Side-chain replacements in a nanobody against an Enterococcus toxin-domain protein

Target, from an Enterococcus polymorphic toxin type 50 domain-containing protein: MKDFRYDNKYDNIRSKINAEKFNRHIRGTKEYEAYLARGTRTGQAPSYLTISAKKAQQLISENVKDFNIAKQRIDFGSNIGYYVDQKTGKTQATTVGVVHVSKTGIHIVPTRPRGG

Starting nanobody: QVQLVETGGGLVQPGGSLRLSCTASGFTFDDYGMNWVRQAPGKGLEWLSLIWGGGGLTSYADSVKGRFTISRDNAKNTLYLQMNSLQPDDTAVYFCARKGGGRSPNILRLLDHWGQGTQVTVSS

Predicted complex (target, then binder):
């Protein structure tokens, strides 16, 4: 029964938040601090989320239709965190993120707001 | 024209503290990441810390993390470095430097304007 084999919706790691990749974008975590330190040495700063993993998972469930797309830009309609300008380090609140899907799971990276 | 002037260096005993200041002029200060870099006698440049223009993001070299704190007052165009638990191997000339744009394998190559430096000597 081929239609009963799409249990990747239940056990499919591509639809579940990858905790390490999520935490790389949460200020105050060790993953974020390591990511910031590596980026700083090359002149870059990471964008960061201000939503919980639970909220991020909810937003993914409500807005992502196809988990086989490796990257897609989605306007979630509510604030998810801050985009960081790579020249100045100034931050802009954003509702827009890039959803990244890989073999190890899914996560959201805040990106440039609409009109900005 | 861009100017960066460090002050606050001097002689301090091991275990002591010192606060460096860097006054900036000639550019829109809060648009730029600012750095502290040091050079010990006979050594190369060592990047210590960066604070981004927005003030909310900081990063530190492992050698000073937990002992040094970078901060800025954008209203006064001034960058600070609070140095605690100083040891003799912290003896160096300390430079304030402005981050330019772009990417590089070594952040020191992105620092486009430098102050003259201020001497910090940690000695009994």
């Amino acid at each position: 029964m081929k239609d009963f084999r799409y249990d990747n919706k239940y056990d499919n790691i591509r639809s579940k938040i990858n905790a390490e990749k999520f935490n790389r974008h949460i200020r105050g975590t060790k993953e974020y601090e390591a990511y910031l330190a590596r980026g700083t040495r090359t002149g870059q700063a990471p964008s960061y989320l201000t939503i919980s993993a639970k909220k991020a998972q909810q937003l993914i469930s409500e807005n992502v239709k196809d988990f086989n797309i490796a990257k897609q830009r989605i306007d979630f309609g509510s604030n998810i965190g801050y985009y960081v300008d790579q020249k100045t380090g100034k931050t802009q609140a954003t509702t827009v993120g890039v959803v990244h899907v890989s073999k190890t799971g899914i996560h959201i990276v805040p990106t440039r707001p609409r009109g900005g | 024209q861009v100017q960066l002037v460090e002050t606050g260096g001097g002689l301090v005993q091991p275990g002591g503290s010192l606060r460096l200041s860097c006054t900036a002029s000639g550019f829109t200060f809060d648009d730029y990441g600012m750095n502290w870099v040091r050079q010990a006698p006979g050594k190369g440049l060592e990047w210590l810390s960066l604070i981004w223009g927005g003030g909310g993001l900081t990063s530190y070299a492992d050698s000073v993390k937990g002992r040094f704190t970078i901060s800025r007052d954008n209203a006064k165009n001034t960058l600070y470095l609070q140095m605690n638990s100083l040891q003799p191997d912290d003896t160096a000339v300390y430079f304030c430097a402005r981050k330019g744009g772009g990417r590089s394998p070594n952040i020191l190559r992105l620092l486009d304007h430098w102050g003259q430096g201020t001497q910090v000597t940690v000695s009994s």

The site on the target combines a helix bearing Leu36, Thr40, Arg41 and Thr42, the following Gly43–Ala45 loop, and a strand-and-loop segment from Val84 to Thr91, with Arg27 and Tyr48 nearby. Numbering is sequential along each chain, with no antibody scheme. All structures and outcomes are computed rather than measured, each effect reflecting how a model rates the predicted interface. Each mutant is built from and compared with the reference, the best design so far.

1. What does T58V do in CDR2? The mutant scores about level with the reference and is not kept. Threonine and valine are similar in size and both only graze the target's Leu36, so the hydroxyl seems to matter little.

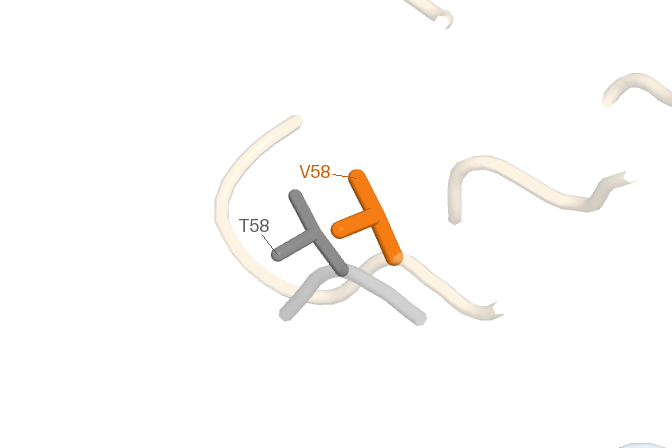
T58V, with the old side chain gray and the new orange; target residues, blue in these close-ups, are too distant to appear here. In every panel, a dashed line is a polar contact in that particular model; some don't hold up in repeat predictions, and the text doesn't count them.

2. How does D30W+S104Y fare? It scores far below the reference. Before the change, Asp30 in CDR1 forms a salt bridge with target Lys90, and Ser104 in CDR3 shares a backbone hydrogen bond with target Thr42. The mutant cannot be placed reliably, so the lost charge or either bulky ring could be responsible.

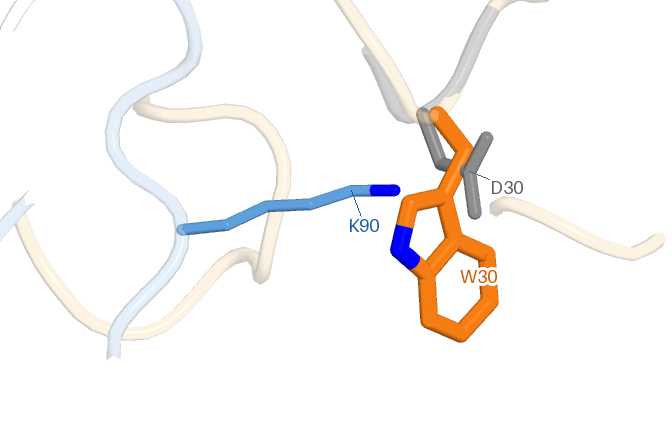
D30W laid onto the reference pose, beside target Lys90.

3. What follows from G33Y in CDR1? The result is a far poorer predicted binder. Gly33 has no steady contact with the target, yet tyrosine leaves the binding geometry uncertain. There may simply be no room for a ring here.

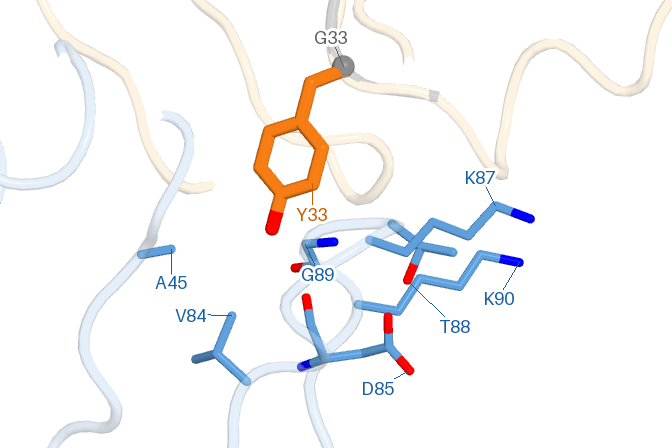
G33Y laid onto the reference pose, with target residues including Ala45, Val84 and Thr88.

4. Where does L57I+S104A rank? It scores above the reference and takes its place. In CDR2, Ile57 keeps leucine's contact with target Val84 and adds Leu36, while the binder's Ser59 gains a hydrogen bond to target Thr40. Ala104 retains the backbone bond to target Thr42, which needs no hydroxyl. Isoleucine's branching may fit this hydrophobic patch better, though neither replacement is tested alone.

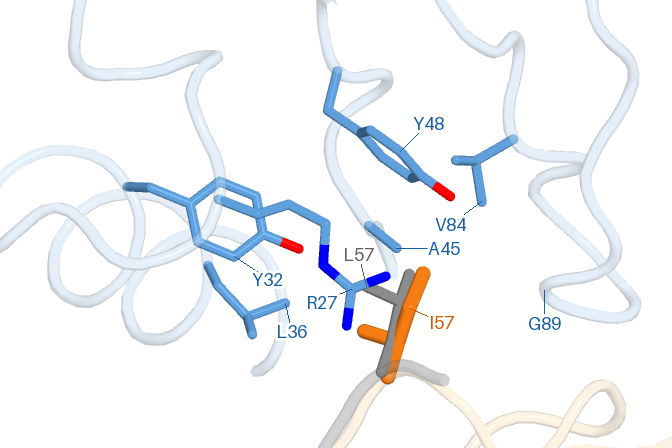
L57I among target residues including Leu36, Ala45 and Val84.

5. What happens with K99Q+L110H, both in CDR3? This mutant scores far below the reference. Lys99 had rested against target Gly43 and hydrogen-bonded to its backbone, with Leu110 skimming target Thr42 and Gly43. The shorter, neutral glutamine might miss that bond, but with two replacements and no dependable model of the complex, the cause stays open.

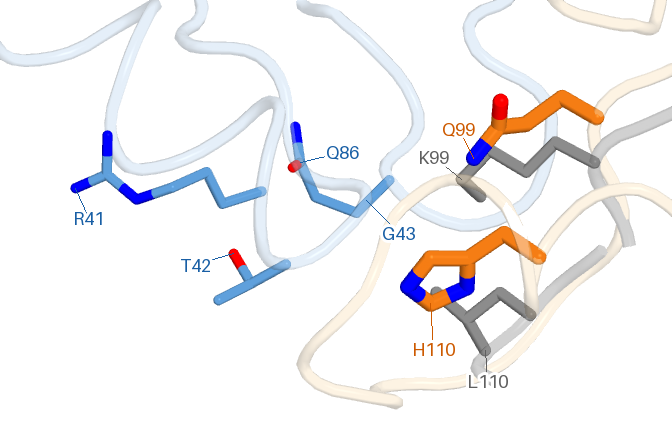
K99Q+L110H with target Arg41, Thr42, Gly43 and Gln86.

6. How does T58I compare? It is a better predicted binder and becomes the reference. Like threonine, Ile58 only brushes target Leu36, but its neighbour Ile57 now also reaches target Ala45. Since the smaller valine made no real difference, extra bulk may help indirectly by adjusting how CDR2 sits.

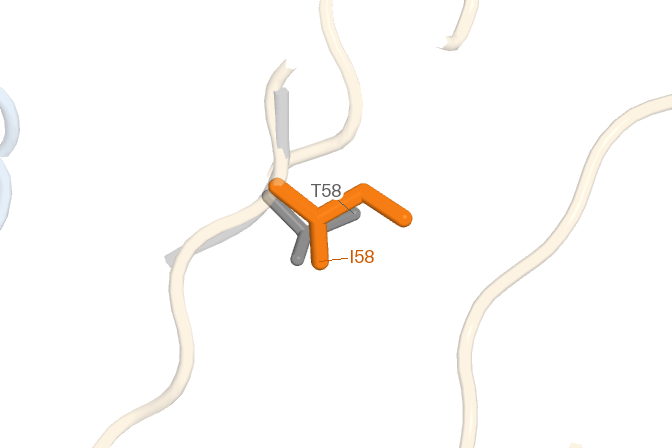
T58I, with no target residue near enough to draw.

7. What is the effect of I58W? The mutant scores above the reference and is carried forward. Trp58 makes only glancing contact with target Leu36 and now Arg27. The binder's Ser59 trades its hydrogen bond to target Thr40 for contact with Leu36. Again the benefit may be indirect, as the contacts do not clearly explain it.

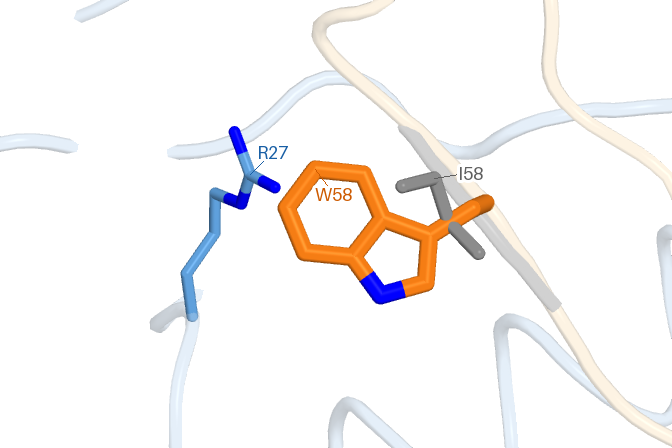
I58W beside target Arg27.

8. What comes of I57L+W58M? It is a poorer predicted binder, so Ile57 and Trp58 stay. Leu57 holds target Val84 but gives up Leu36 and Ala45. Met58 no longer skims target Arg27, and the binder's Ser59 parts from target Leu36. This fits a preference for isoleucine's shape at 57, although removing the tryptophan may also contribute.

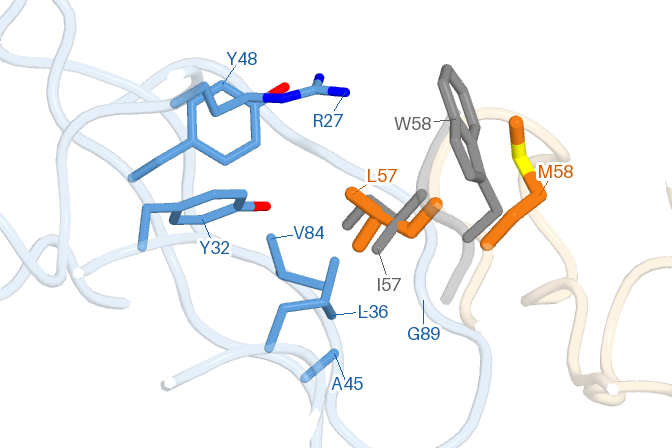
I57L+W58M with target residues including Arg27, Leu36, Ala45 and Val84.

9. How does G53Q+P105T turn out? It scores far below the reference. Gly53 in CDR2 had made a backbone-to-backbone hydrogen bond with target Thr88, while Pro105 in CDR3 lightly met target Arg41 and Thr42. No trustworthy arrangement emerges for the mutant. A side chain at 53 could obstruct the backbones' approach, and losing proline could loosen CDR3.

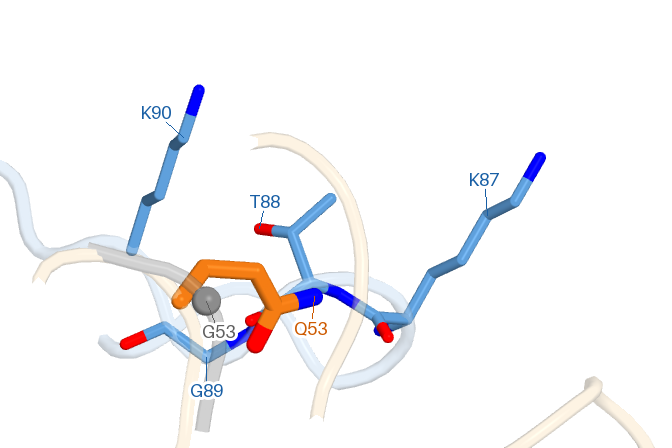
G53Q laid onto the reference pose, with target Lys87 to Lys90.

10. What does G101E do in CDR3? It scores about the same as the reference and is not adopted. Where glycine had no lasting contact, Glu101 lies against target Lys87 and forms a salt bridge with it. However, the binder's Ile107 loses contact with target Thr40. The two effects may cancel, or the ion pair may add little in competition with water.

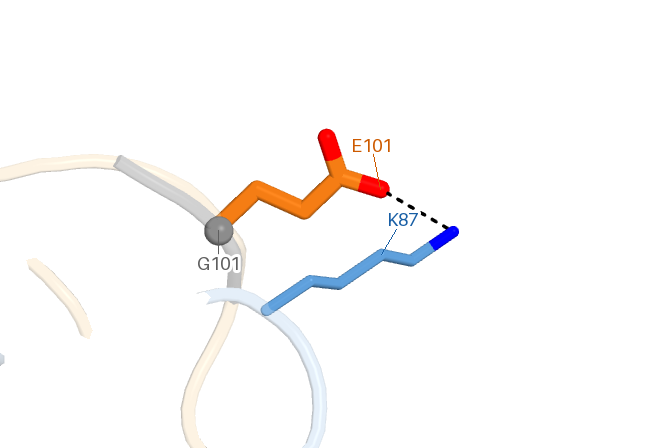
G101E beside target Lys87.

11. Where does L110N land? It scores below the reference. Both leucine and asparagine sit at the fringe of target Thr42 and Gly43, so the differences lie elsewhere. The binder's Ile107 loses its packing against target Thr40 and Arg41, and its Trp52 leaves target Thr88, although its Ser59 regains the hydrogen bond to Thr40. Leucine probably supports nearby interface residues in a way that polar asparagine cannot.

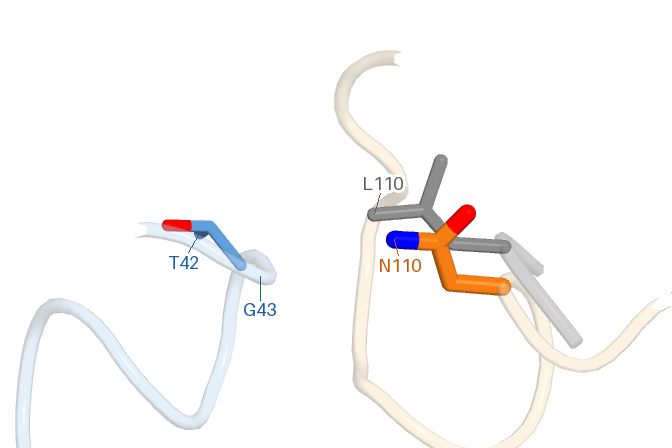
L110N with target Thr42 and Gly43.

12. What about I57T? This is a far poorer predicted binder. Thr57 keeps target Leu36 but loses Ala45 and Val84, and the binder's Trp52 slips from target Thr88. Threonine branches like isoleucine but is shorter and polar, suggesting that the patch needs nonpolar bulk as well as shape.

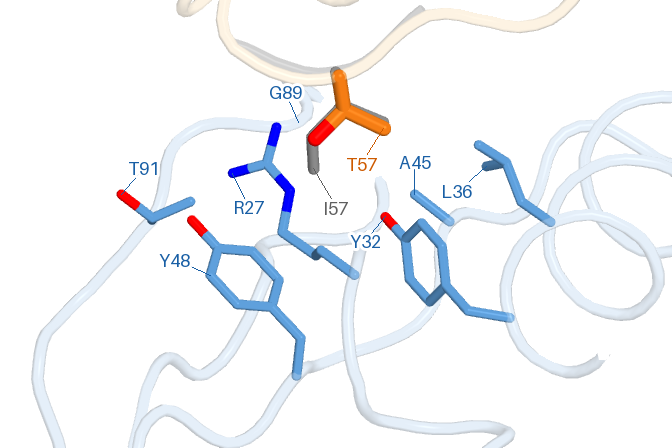
I57T with target residues including Leu36, Ala45 and Tyr48.

13. How does L50T+G54R perform in CDR2? The pair scores far below the reference. Leu50's contact with target Thr40 dwindles with threonine. Gly54 had only grazed target Lys90, whereas Arg54 hydrogen-bonds to target Thr91. Although some packing is gained elsewhere, target Lys90 loses its salt bridge to binder Asp30, and target Thr88 loses binder Trp52 and Gly53. The new contacts apparently cannot offset these losses, which either replacement might cause.

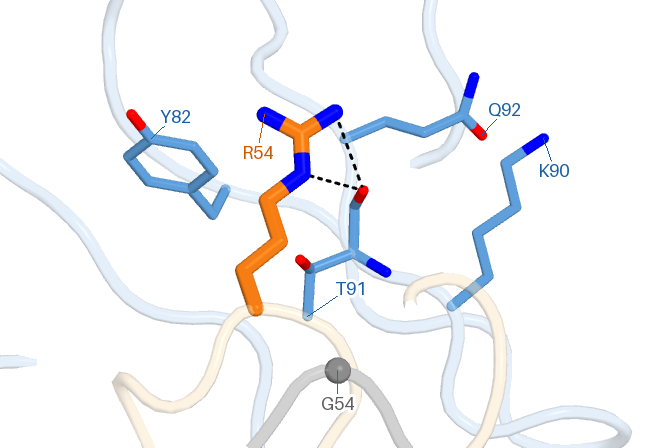
G54R with target Tyr82, Lys90, Thr91 and Gln92.

14. What results from W52F in CDR2? The mutant is a poorer predicted binder. Trp52 spans two parts of the target, Gly43–Ala45 and Thr88–Gly89. Phe52 picks up target Thr40 but lets go of Gly43 and Thr88, and the binder's Ile107 loses Thr40. The smaller ring seems less able to bridge the site.

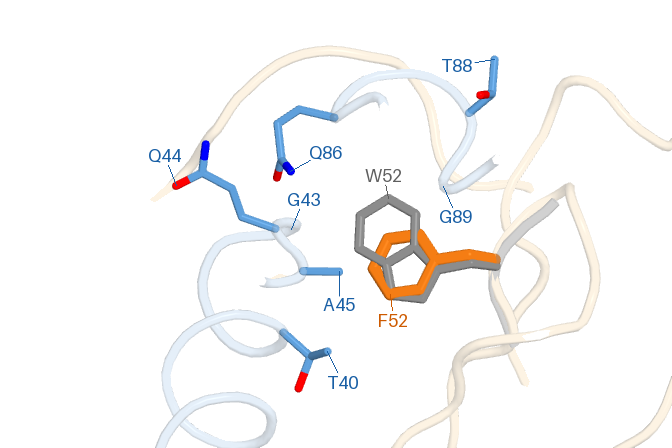
W52F with target residues including Thr40, Gly43, Gln44 and Thr88.

15. How does I57F+I107V compare? It scores below the reference. Phe57 keeps target Val84 but exchanges Leu36 and Ala45 for Arg27, Tyr48 and Thr91. In CDR3, Val107 preserves the packing and backbone bond with target Arg41 but misses Thr40. Target Gln44 now hydrogen-bonds to binder Gly102 instead of Arg103. Either the redirected ring or the shorter valine could weaken the predicted hold on the helix.

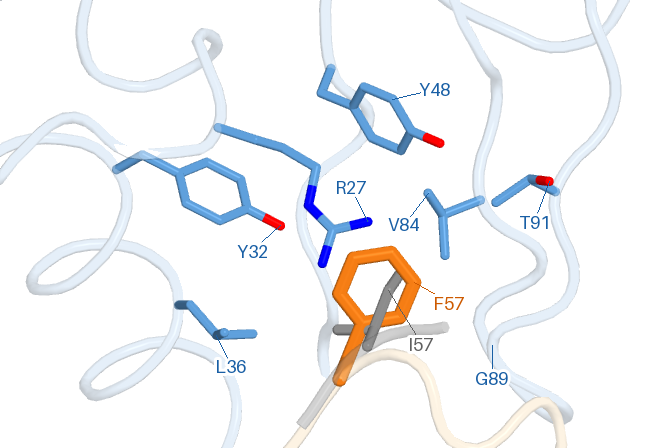
I57F with target residues including Arg27, Tyr48, Val84 and Thr91.

16. What does G56Q bring to CDR2? It gives a far poorer predicted binder. The Gly56 backbone had hydrogen-bonded to target Arg27, and the mutant's placement is too uncertain to interpret. Glycine allows backbone angles that are costly for other residues, and this turn may depend on them.

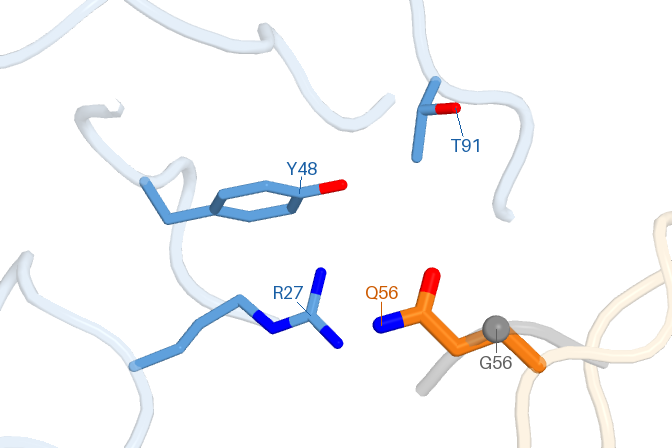
G56Q with target Arg27, Tyr48 and Thr91.

17. How does G53N fare? It scores far below the reference. Asn53 loses glycine's backbone bond to target Thr88 and merely skirts Gly89 to Thr91. Other losses include the salt bridge from binder Asp30 to target Lys90. This single replacement supports the inference that a side chain at 53 prevents the backbones from meeting.

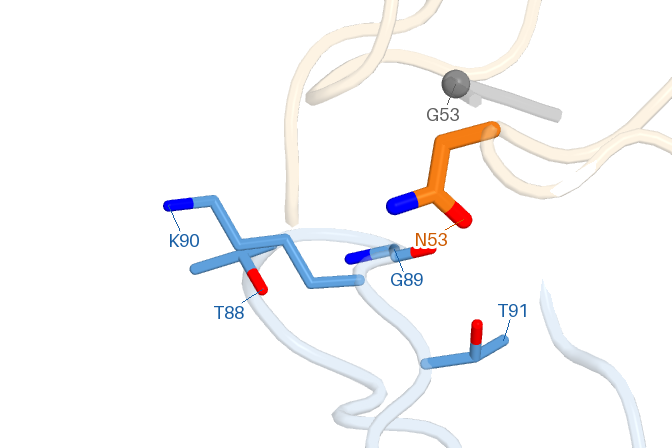
G53N with target Thr88 to Thr91.

18. What happens with A104N+P105L in CDR3? The mutant scores below the reference. Asn104 lacks alanine's backbone bond to target Thr42, Leu105 loses proline's faint contact with that residue, and the binder's Ile107 leaves target Thr40. The loop probably changes shape, through either or both replacements.

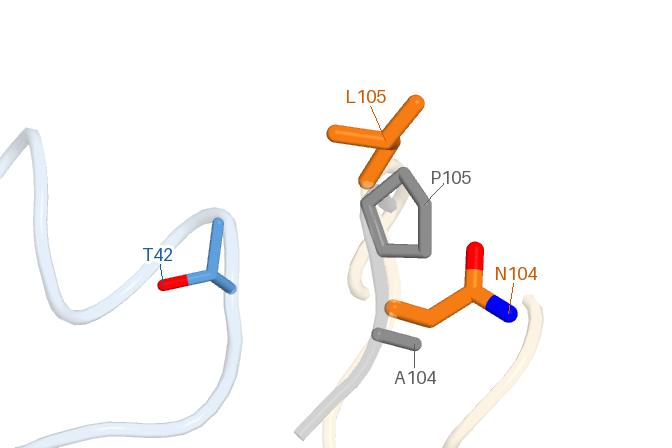
A104N+P105L beside target Thr42.

The best design is mutant 7, which carries L57I+T58W+S104A relative to the start. It scores far above the starting nanobody, and its interface is predicted with moderate confidence.

Final sequence: QVQLVETGGGLVQPGGSLRLSCTASGFTFDDYGMNWVRQAPGKGLEWLSLIWGGGGIWSYADSVKGRFTISRDNAKNTLYLQMNSLQPDDTAVYFCARKGGGRAPNILRLLDHWGQGTQVTVSS

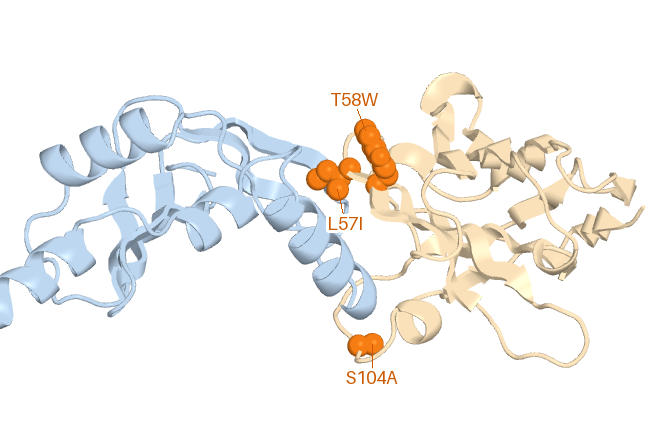
The final complex, with the target pale blue, the binder pale orange and side chains that differ from the start as orange spheres.

The predictions favor a CDR2 with broad Trp52 bridging the target's loops and nonpolar, branched Ile57 against target Leu36, Ala45 and Val84. Tryptophan does best of the residues tried at binder position 58, despite little direct contact. Around these, the favored binder keeps Trp47, Leu50 and Ile107 against target Thr40, acidic Asp30 and Asp31 beside target Lys90, and Lys99 and Arg103 hydrogen-bonded to target Gly43 and Gln44. Its small Ala104 meets target Thr42 through the backbone. These surrounding positions are not tested singly, so their needs are less certain.

The predictions also favor leaving the binder's Gly33, Gly53 and Gly56 alone and keeping Leu110 hydrophobic. They argue against a smaller ring at 52, a short polar side chain at 57, and new polar contacts that come at the expense of existing packing or backbone hydrogen bonds.